Researcher: The target is a bacterial ASCH domain-containing protein.

Target sequence: MIPQEMWNKYKQINPLIGDEIDAWAFGVEPDLLADLVFKGEKTATASAYDLYVLEDEPLPQVGTFDVILDSQNQAVCIVEITKVSVELFNQVSAQHAFKEGEGDKSLAYWRQVHEDFFTDCLGEVGLTFTPESKVVLEEFRKVYPL

Starting minibinder sequence: GLLYKEEALRMLRELIEEAPPEFRRLLEELYEKIRAAKTYREWKRAFREFRERFRREFPDGPDEMIDALIVIIASMRRPKI

Folding the sequences together gives this model.
Amino acid sequence: MIPQEMWNKYKQINPLIGDEIDAWAFGVEPDLLADLVFKGEKTATASAYDLYVLEDEPLPQVGTFDVILDSQNQAVCIVEITKVSVELFNQVSAQHAFKEGEGDKSLAYWRQVHEDFFTDCLGEVGLTFTPESKVVLEEFRKVYPL
Amino acid sequence: GLLYKEEALRMLRELIEEAPPEFRRLLEELYEKIRAAKTYREWKRAFREFRERFRREFPDGPDEMIDALIVIIASMRRPKI
Repeated sequence: MIPQEMWNKYKQINPLIGDEIDAWAFGVEPDLLADLVFKGEKTATASAYDLYVLEDEPLPQVGTFDVILDSQNQAVCIVEITKVSVELFNQVSAQHAFKEGEGDKSLAYWRQVHEDFFTDCLGEVGLTFTPESKVVLEEFRKVYPL
Repeated sequence: GLLYKEEALRMLRELIEEAPPEFRRLLEELYEKIRAAKTYREWKRAFREFRERFRREFPDGPDEMIDALIVIIASMRRPKI
């Protein structure tokens, strides 16, 4: 299913969503993480704050909708953003790590995986990631399919 | 967007080469706007204007794959985990 097709199906349920589609795959293990979202095991995500600054991109906003893609760019589900915060990496809570639903869902696992991921992402653009770096945390719920 | 500009341009080039001839001029214009884009806002605006113009000039529409790839390329830049 292409993103537009899933968006059109969800618009029949929620006609207030707009015409602009934001569709993306997770930056690591996109099939695994998309499946966790589909099953309701992953209800949160994180991204590097410095990339929003670098791109002059607005932060995600509560009440907007994203199409989650698999590794073949096929739509897996639609999520609604329910919470957005900016935190220091070393201040991210165990509850958030649990909501990301990855590995054993522990904060220790979350820190290891996310430190590696953000170091690589920022390193590609000449930026440094440290425990004091800001991360953008999003919580969401799957709204389609029901 | 701007982080993935080279990949986006490569994907657009491949799309242009495979597209029906009637769509190529509009896709080439998009390619050049993306090549010149320096900000997230310019990037998103280029794609938004392309989709609006495409639907208006081709009311039967591009095939769904062209539209899907344009949405995907417009959304590139946010590595999330």

Modeller: All structures and binding outcomes here are computed predictions, not measurements.

Researcher: The first candidate changes I to L at position 81, the tip of the binder's tail. The isoleucine sits among target V28, H114, F117 and F118. How does leucine do?

Modeller: It is predicted to be neutral, so I81 stays. Leucine trades target F118 for G27, while its backbone keeps the hydrogen bonds to target K42, T45 and A46. The pocket appears to accept either shape.

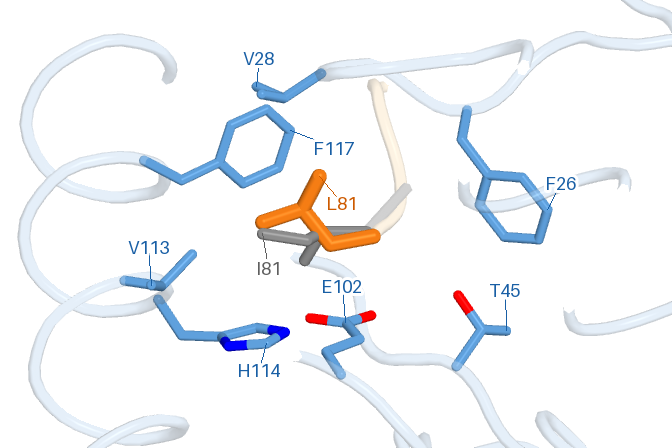
I to L at position 81, with the old side chain gray, the new one orange and target residues, including V28, H114 and F117, blue. Only one of the repeated predictions is pictured each time, with dashes for its possible hydrogen bonds; some don't hold up in repeat predictions, and the text doesn't count them.

Researcher: And I to T at position 81, in that same pocket?

Modeller: It ranks about level and is not kept. Threonine loses target F118 but hydrogen-bonds to H114. The backbone bonds persist with all three residues, which suggests they matter more than the exact side chain.

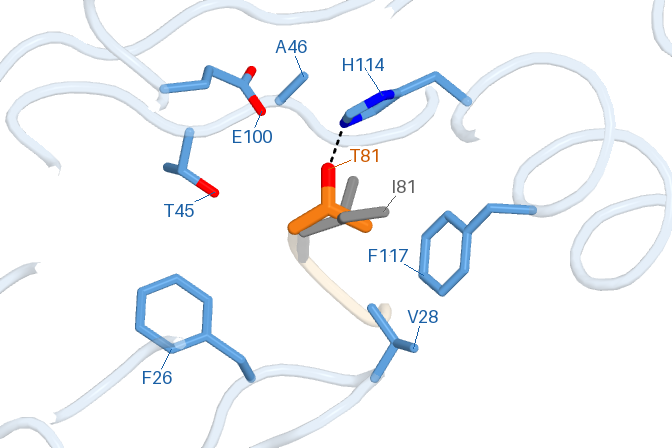
I to T at position 81, with target V28, H114 and F117.

Researcher: What about D to S at position 67, in helix 4? The aspartate only grazes target Q4.

Modeller: That scores above the start and becomes the best design so far. Serine lies against target I2 and hydrogen-bonds to the Q4 backbone. Binder D63 gains target Q4 and N8, and binder I70 reaches target P3, although binder A68, V71 and I72 lose contacts. A small, uncharged residue probably lets the helix settle against the target's N-terminus.

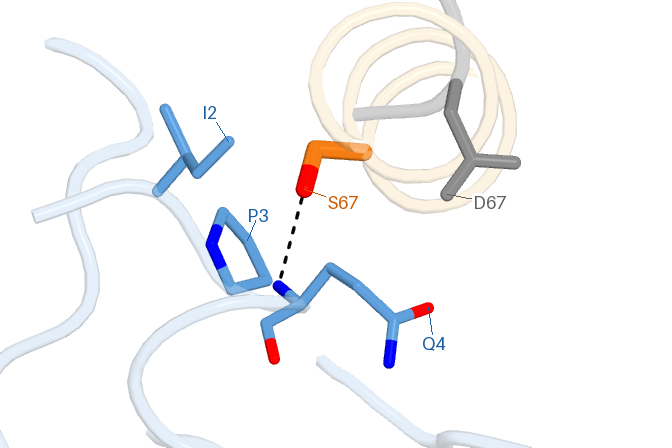
D to S at position 67, with target I2, P3 and Q4.

Researcher: Next come R to E at position 51, A to G at 74 and R to K at 77. Binder R51 rests on target D19 and E20, A74 brushes target A23, W24 and L69, and R77 leans on target W24.

Modeller: The calculation disfavors the set, and it is dropped. Binder K77 forms a salt bridge with target D22, but E51 has no stable partner and G74 hardly reaches target A23. Glutamate may be repelled by the acidic patch, and glycine may loosen the helix, though the effects cannot be separated.

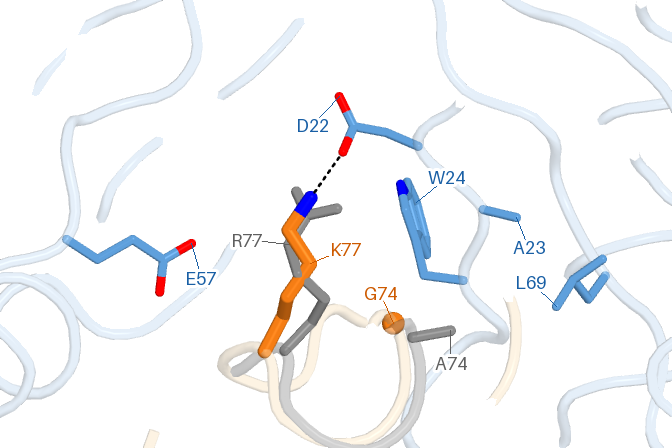
R to K at position 77 and A to G at 74, with target D22, A23 and W24.

Researcher: How about V to I at position 71? In this comparison, the valine does touch target N73.

Modeller: The ranking hardly moves, and valine stays. Isoleucine meets the same asparagine, so its extra methyl group seems to add little.

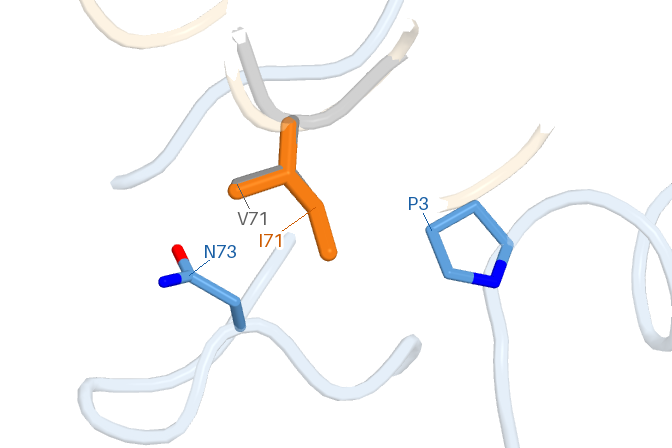
V to I at position 71, with target P3 and N73.

Researcher: In the tail, binder P79 lies against target F117 and C121. What does P to E at position 79 do?

Modeller: It is computed to be unfavorable, so proline remains. Glutamate touches target L51 but sits near the like charge of target E57, and binder R78 loses its hold on target L51 and Y52. Repulsion and the loss of proline's rigid, nonpolar ring are both plausible causes.

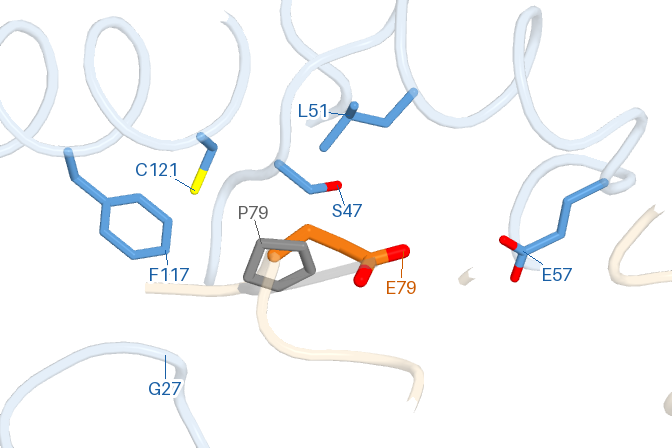
P to E at position 79, with target L51, E57, F117 and C121.

Researcher: Near the other end, take L to D at position 3. This loop leucine contacts target L54, E55 and V125, with a backbone hydrogen bond to E55.

Modeller: The candidate ranks lower and is set aside. Aspartate makes no lasting contact, and binder L2 also loses its backbone bond to target E55. Leucine likely anchors this loop on a partly greasy, partly acidic surface that suits a carboxylate poorly.

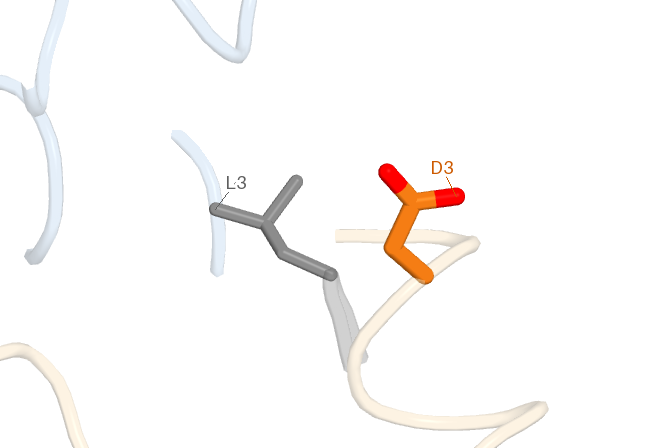
L to D at position 3, with the old binder laid onto the new pose and no target residue near enough to draw.

Researcher: What of I to K at position 73, in helix 4? The isoleucine has no consistent target partner.

Modeller: This is predicted to be beneficial, and K73 joins S67 in the best design so far. Lysine forms a salt bridge with target D22 and a hydrogen bond to the I21 backbone. Binder A74 also gains target A23, and the binder's G1 backbone bonds to target E55. A long, positive side chain apparently puts an idle position within reach of the acidic patch.

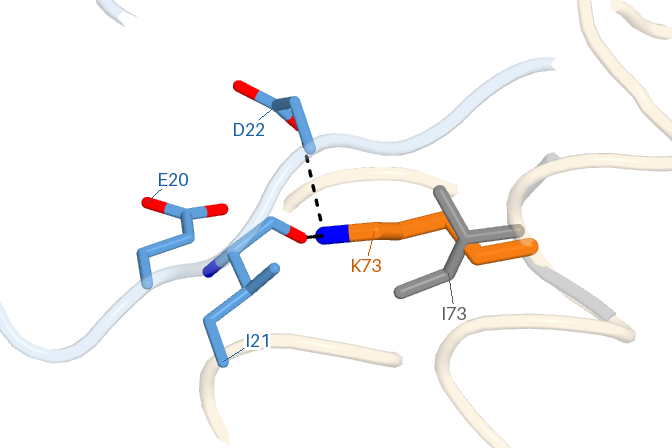
I to K at position 73, with target E20, I21 and D22.

Researcher: In helix 3, consider Y to R at position 40, R to K at 41 and R to K at 51. Binder Y40 covers target E57 and P58, R41 has no regular contact, and R51 meets target D19 and E20.

Modeller: Together they score far below the best design so far and are discarded. Binder R40 adds a salt bridge to target E57, and K51 bonds to the target's D19 backbone, but binder K44 loses its bridge to target E20 and A74 leaves target A23. The tyrosine ring or the reach of R51 may matter, though the contacts hardly explain so large a drop.

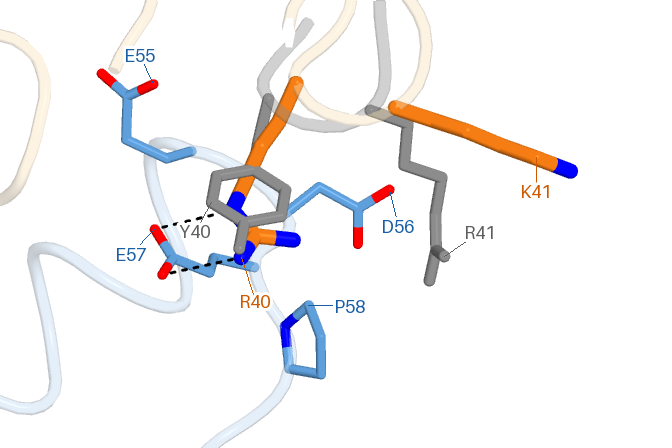
Y to R at position 40 and R to K at 41, with target E55, D56, E57 and P58.

Researcher: Another candidate has K to G at position 73, A to P at 74 and P to Y at 79. The old residues engage target I21 and D22, A23, and F117 and C121, respectively.

Modeller: It is strongly disfavored by the calculation and goes no further. Glycine gives up the lysine's polar bonds, proline only skims target A23, and tyrosine touches target L51 and C121 but misses F117. Adjacent glycine and proline could also destabilize helix 4, but no single change can be blamed.

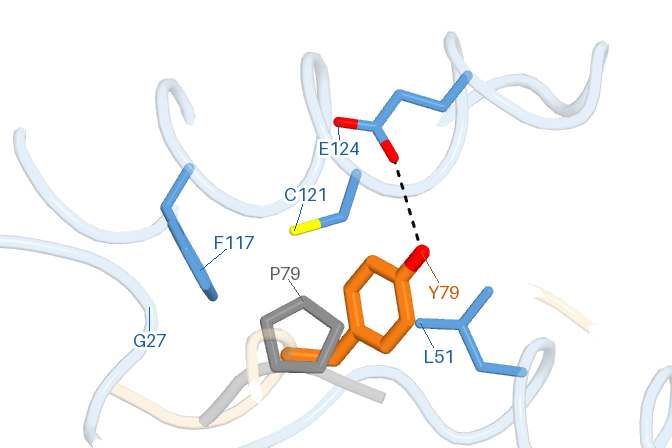
P to Y at position 79, with target L51, F117 and C121.

Researcher: What about R to K at position 77 alone? Here the arginine makes only glancing contact with target D22, A23, W24 and D66.

Modeller: The prediction is neutral, so it is not adopted. Lysine rests on target W24 and keeps the positive charge. This hints that the earlier set containing it suffered from its changes at 51 or 74.

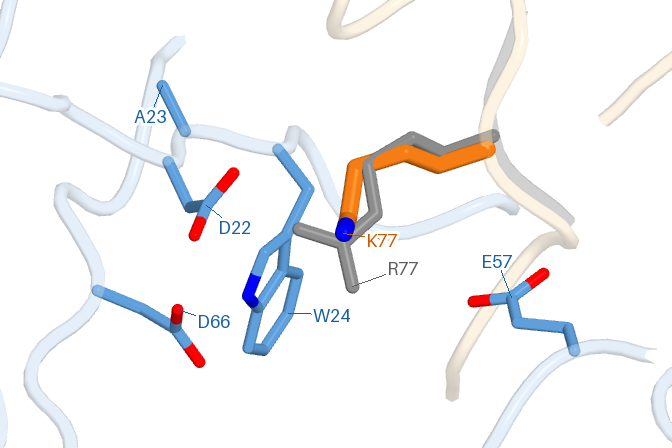
R to K at position 77, with target D22, A23, W24 and D66.

Researcher: Now Y to L at position 40, K to Y at 73 and P to V at 79. These replace the residues on target E57 and P58, I21 and D22, and F117 and C121.

Modeller: The combination is predicted to be deleterious and is not carried forward. Leucine shifts to target E55 and E57, tyrosine hydrogen-bonds to E57, and valine meets L51. Both binder K73's bridge to target D22 and K44's to target E20 disappear, and the new contacts probably fail to compensate.

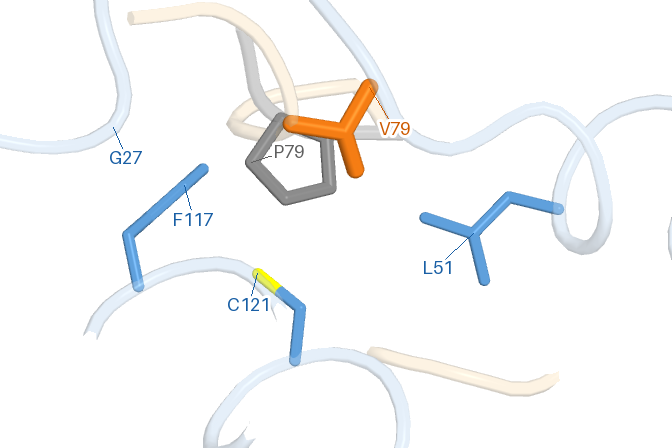
P to V at position 79, with target L51, F117 and C121.

Researcher: And R to K at position 41 by itself, where arginine has no steady partner?

Modeller: It scores about the same, and R41 stays. Lysine finds no partner either, and binder G1 loses its bond to target E55 at no evident cost. The earlier large drop in helix 3 therefore more likely involves position 40 or 51.

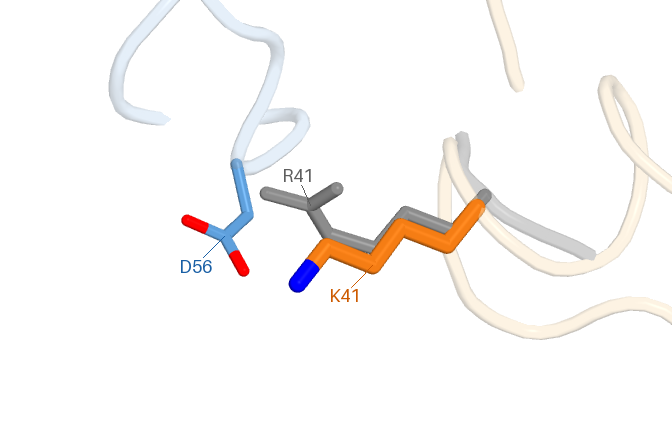
R to K at position 41, with target D56.

Researcher: Take R to Q at position 48, R to K at 55 and R to F at 78. Binder R48 pairs with target E20, R55 hydrogen-bonds to target Q4, and R78 lies on target L51 and Y52 while bridging to E57.

Modeller: The net effect is computed to be neutral, and none is kept. Glutamine hydrogen-bonds to target E20, lysine pairs with D19, and phenylalanine spreads over L51, Y52, E55 and E57. These contacts may offset the lost salt bridges.

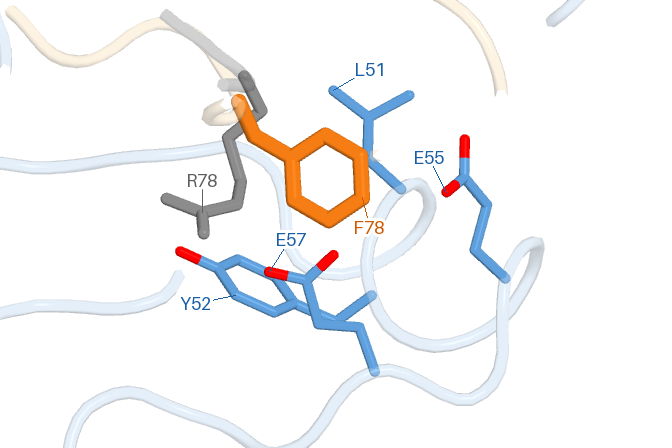
R to F at position 78, with target L51, Y52, E55 and E57.

Researcher: What happens with E to F at position 64, K to L at 73 and K to A at 80? Binder E64 touches target I2, K73 holds target I21 and D22, and K80 lies along target W24, bridging to E138.

Modeller: That ranks lower, so all three revert. Phenylalanine scarcely reaches target I2, and leucine has no stable contact. Alanine retains target W24 and a backbone bond to G27 but cannot pair with E138. Removing lysines that face acidic residues is a likely cost, though neither is isolated here.

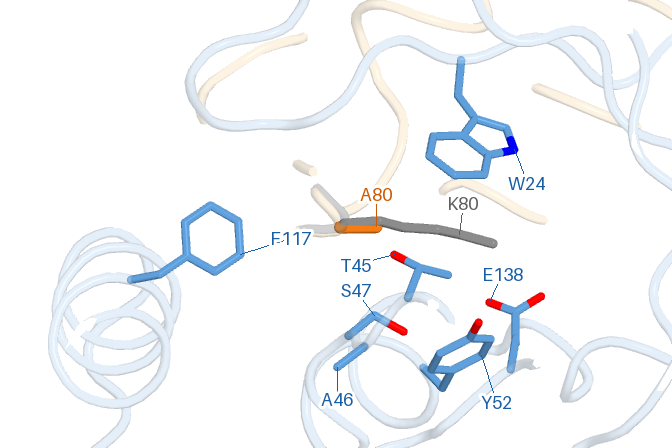
K to A at position 80, with target W24 and E138.

Researcher: How does V to I at position 71 fare with binder K73 present? The valine still contacts target N73.

Modeller: Again it is predicted to be neutral, and valine is retained. Isoleucine now reaches target P3 as well, so an added contact need not bring a computed gain.

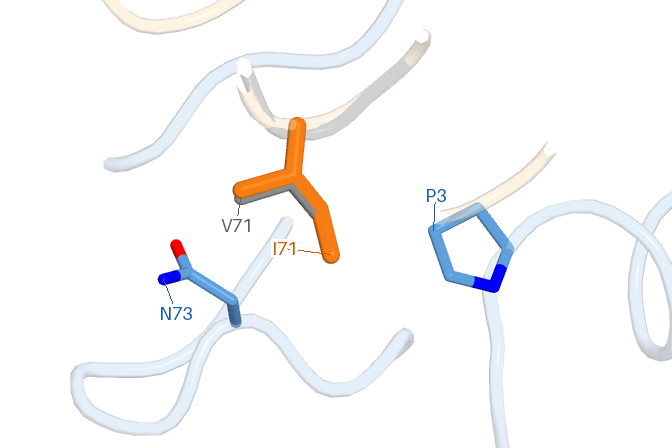
V to I at position 71, beside target P3 and N73.

Researcher: Then Y to F at position 40, V to L at 71 and R to F at 78? The originals touch target E57 and P58, N73, and L51, Y52 and E57, respectively.

Modeller: This candidate ranks far lower and is dropped. Binder F40 keeps the same neighbors, L71 adds target L69, and F78 adds target E55 but lacks the salt bridge. Binder I81 loses its backbone bond to target K42, and A74 leaves target A23. The tail may be displaced, but the contacts do not clearly account for the size of the loss.

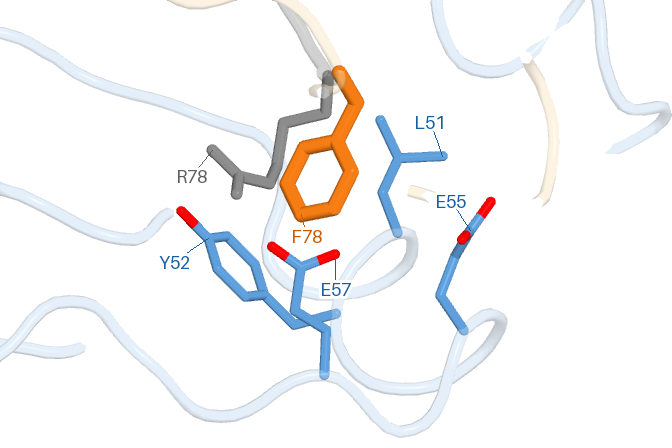
R to F at position 78, beside target L51, Y52, E55 and E57.

Researcher: What about I to L at position 66, R to K at 77 and R to L at 78? Binder I66 grazes target Q4, R77 skims target W24 and nearby residues, and R78 contacts target L51, Y52 and E57.

Modeller: The calculation favors this set, and all three are kept. Binder L66 settles against target Q4, K77 against target W24, and L78 against target L51, Y52 and E57, without the salt bridge. Binder R51 takes over from R55 in hydrogen-bonding to target Q4 and also bonds to the D19 backbone. Closer packing may explain the gain. K77 alone is neutral, which points to the leucines or the combination.

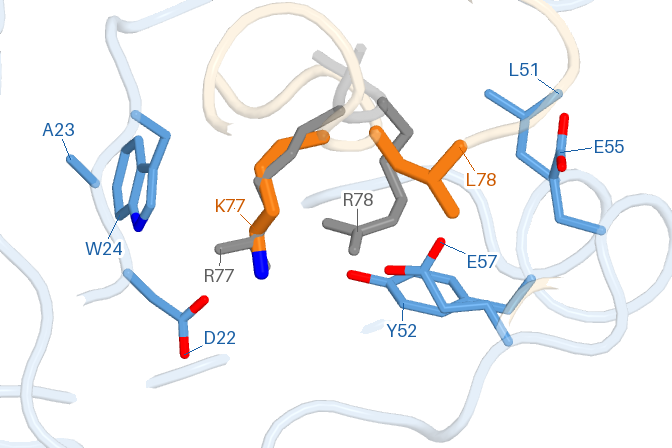
R to L at position 78 and R to K at 77, with target W24, L51, Y52 and E57.

Researcher: Which design is best overall?

Modeller: That one, carrying L66, S67, K73, K77 and L78. It scores far above the start, and its interface is predicted with confidence.

Final sequence: GLLYKEEALRMLRELIEEAPPEFRRLLEELYEKIRAAKTYREWKRAFREFRERFRREFPDGPDEMLSALIVIKASMKLPKI

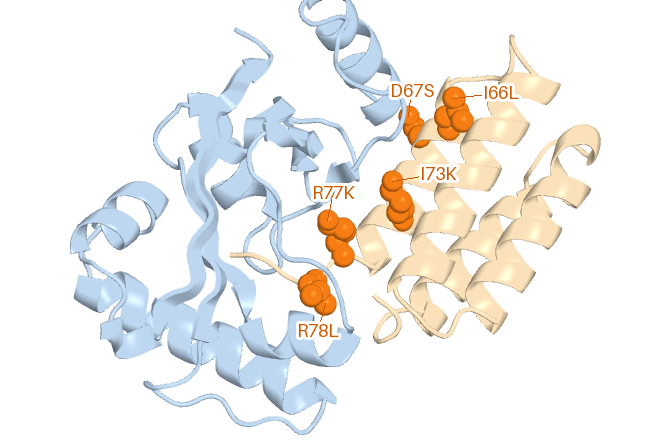
The final complex, with the target pale blue, the binder pale orange and side chains that differ from the start as orange spheres.

Researcher: What does this target want from a binder?

Modeller: The predictions favor a tail held by backbone hydrogen bonds, with I81, or leucine or threonine, in the pocket by target H114 and F117. They favor binder P79 against target F117 and C121, and a side chain at 78 that covers target L51 and Y52, not necessarily a charged one. Positive residues suit the acidic surface: binder K44, R48, R51 and K73 around target D19, E20 and D22, and binder K80 beside target E138. A small polar residue at binder position 67 suits the target's N-terminus, while binder L3 supplies a nonpolar anchor.

The predictions disfavor acidic residues at binder positions 3, 67 and 79, and possibly 51. On the less certain evidence of combined changes, they also favor keeping binder Y40 and avoiding glycine or proline at 73 and 74.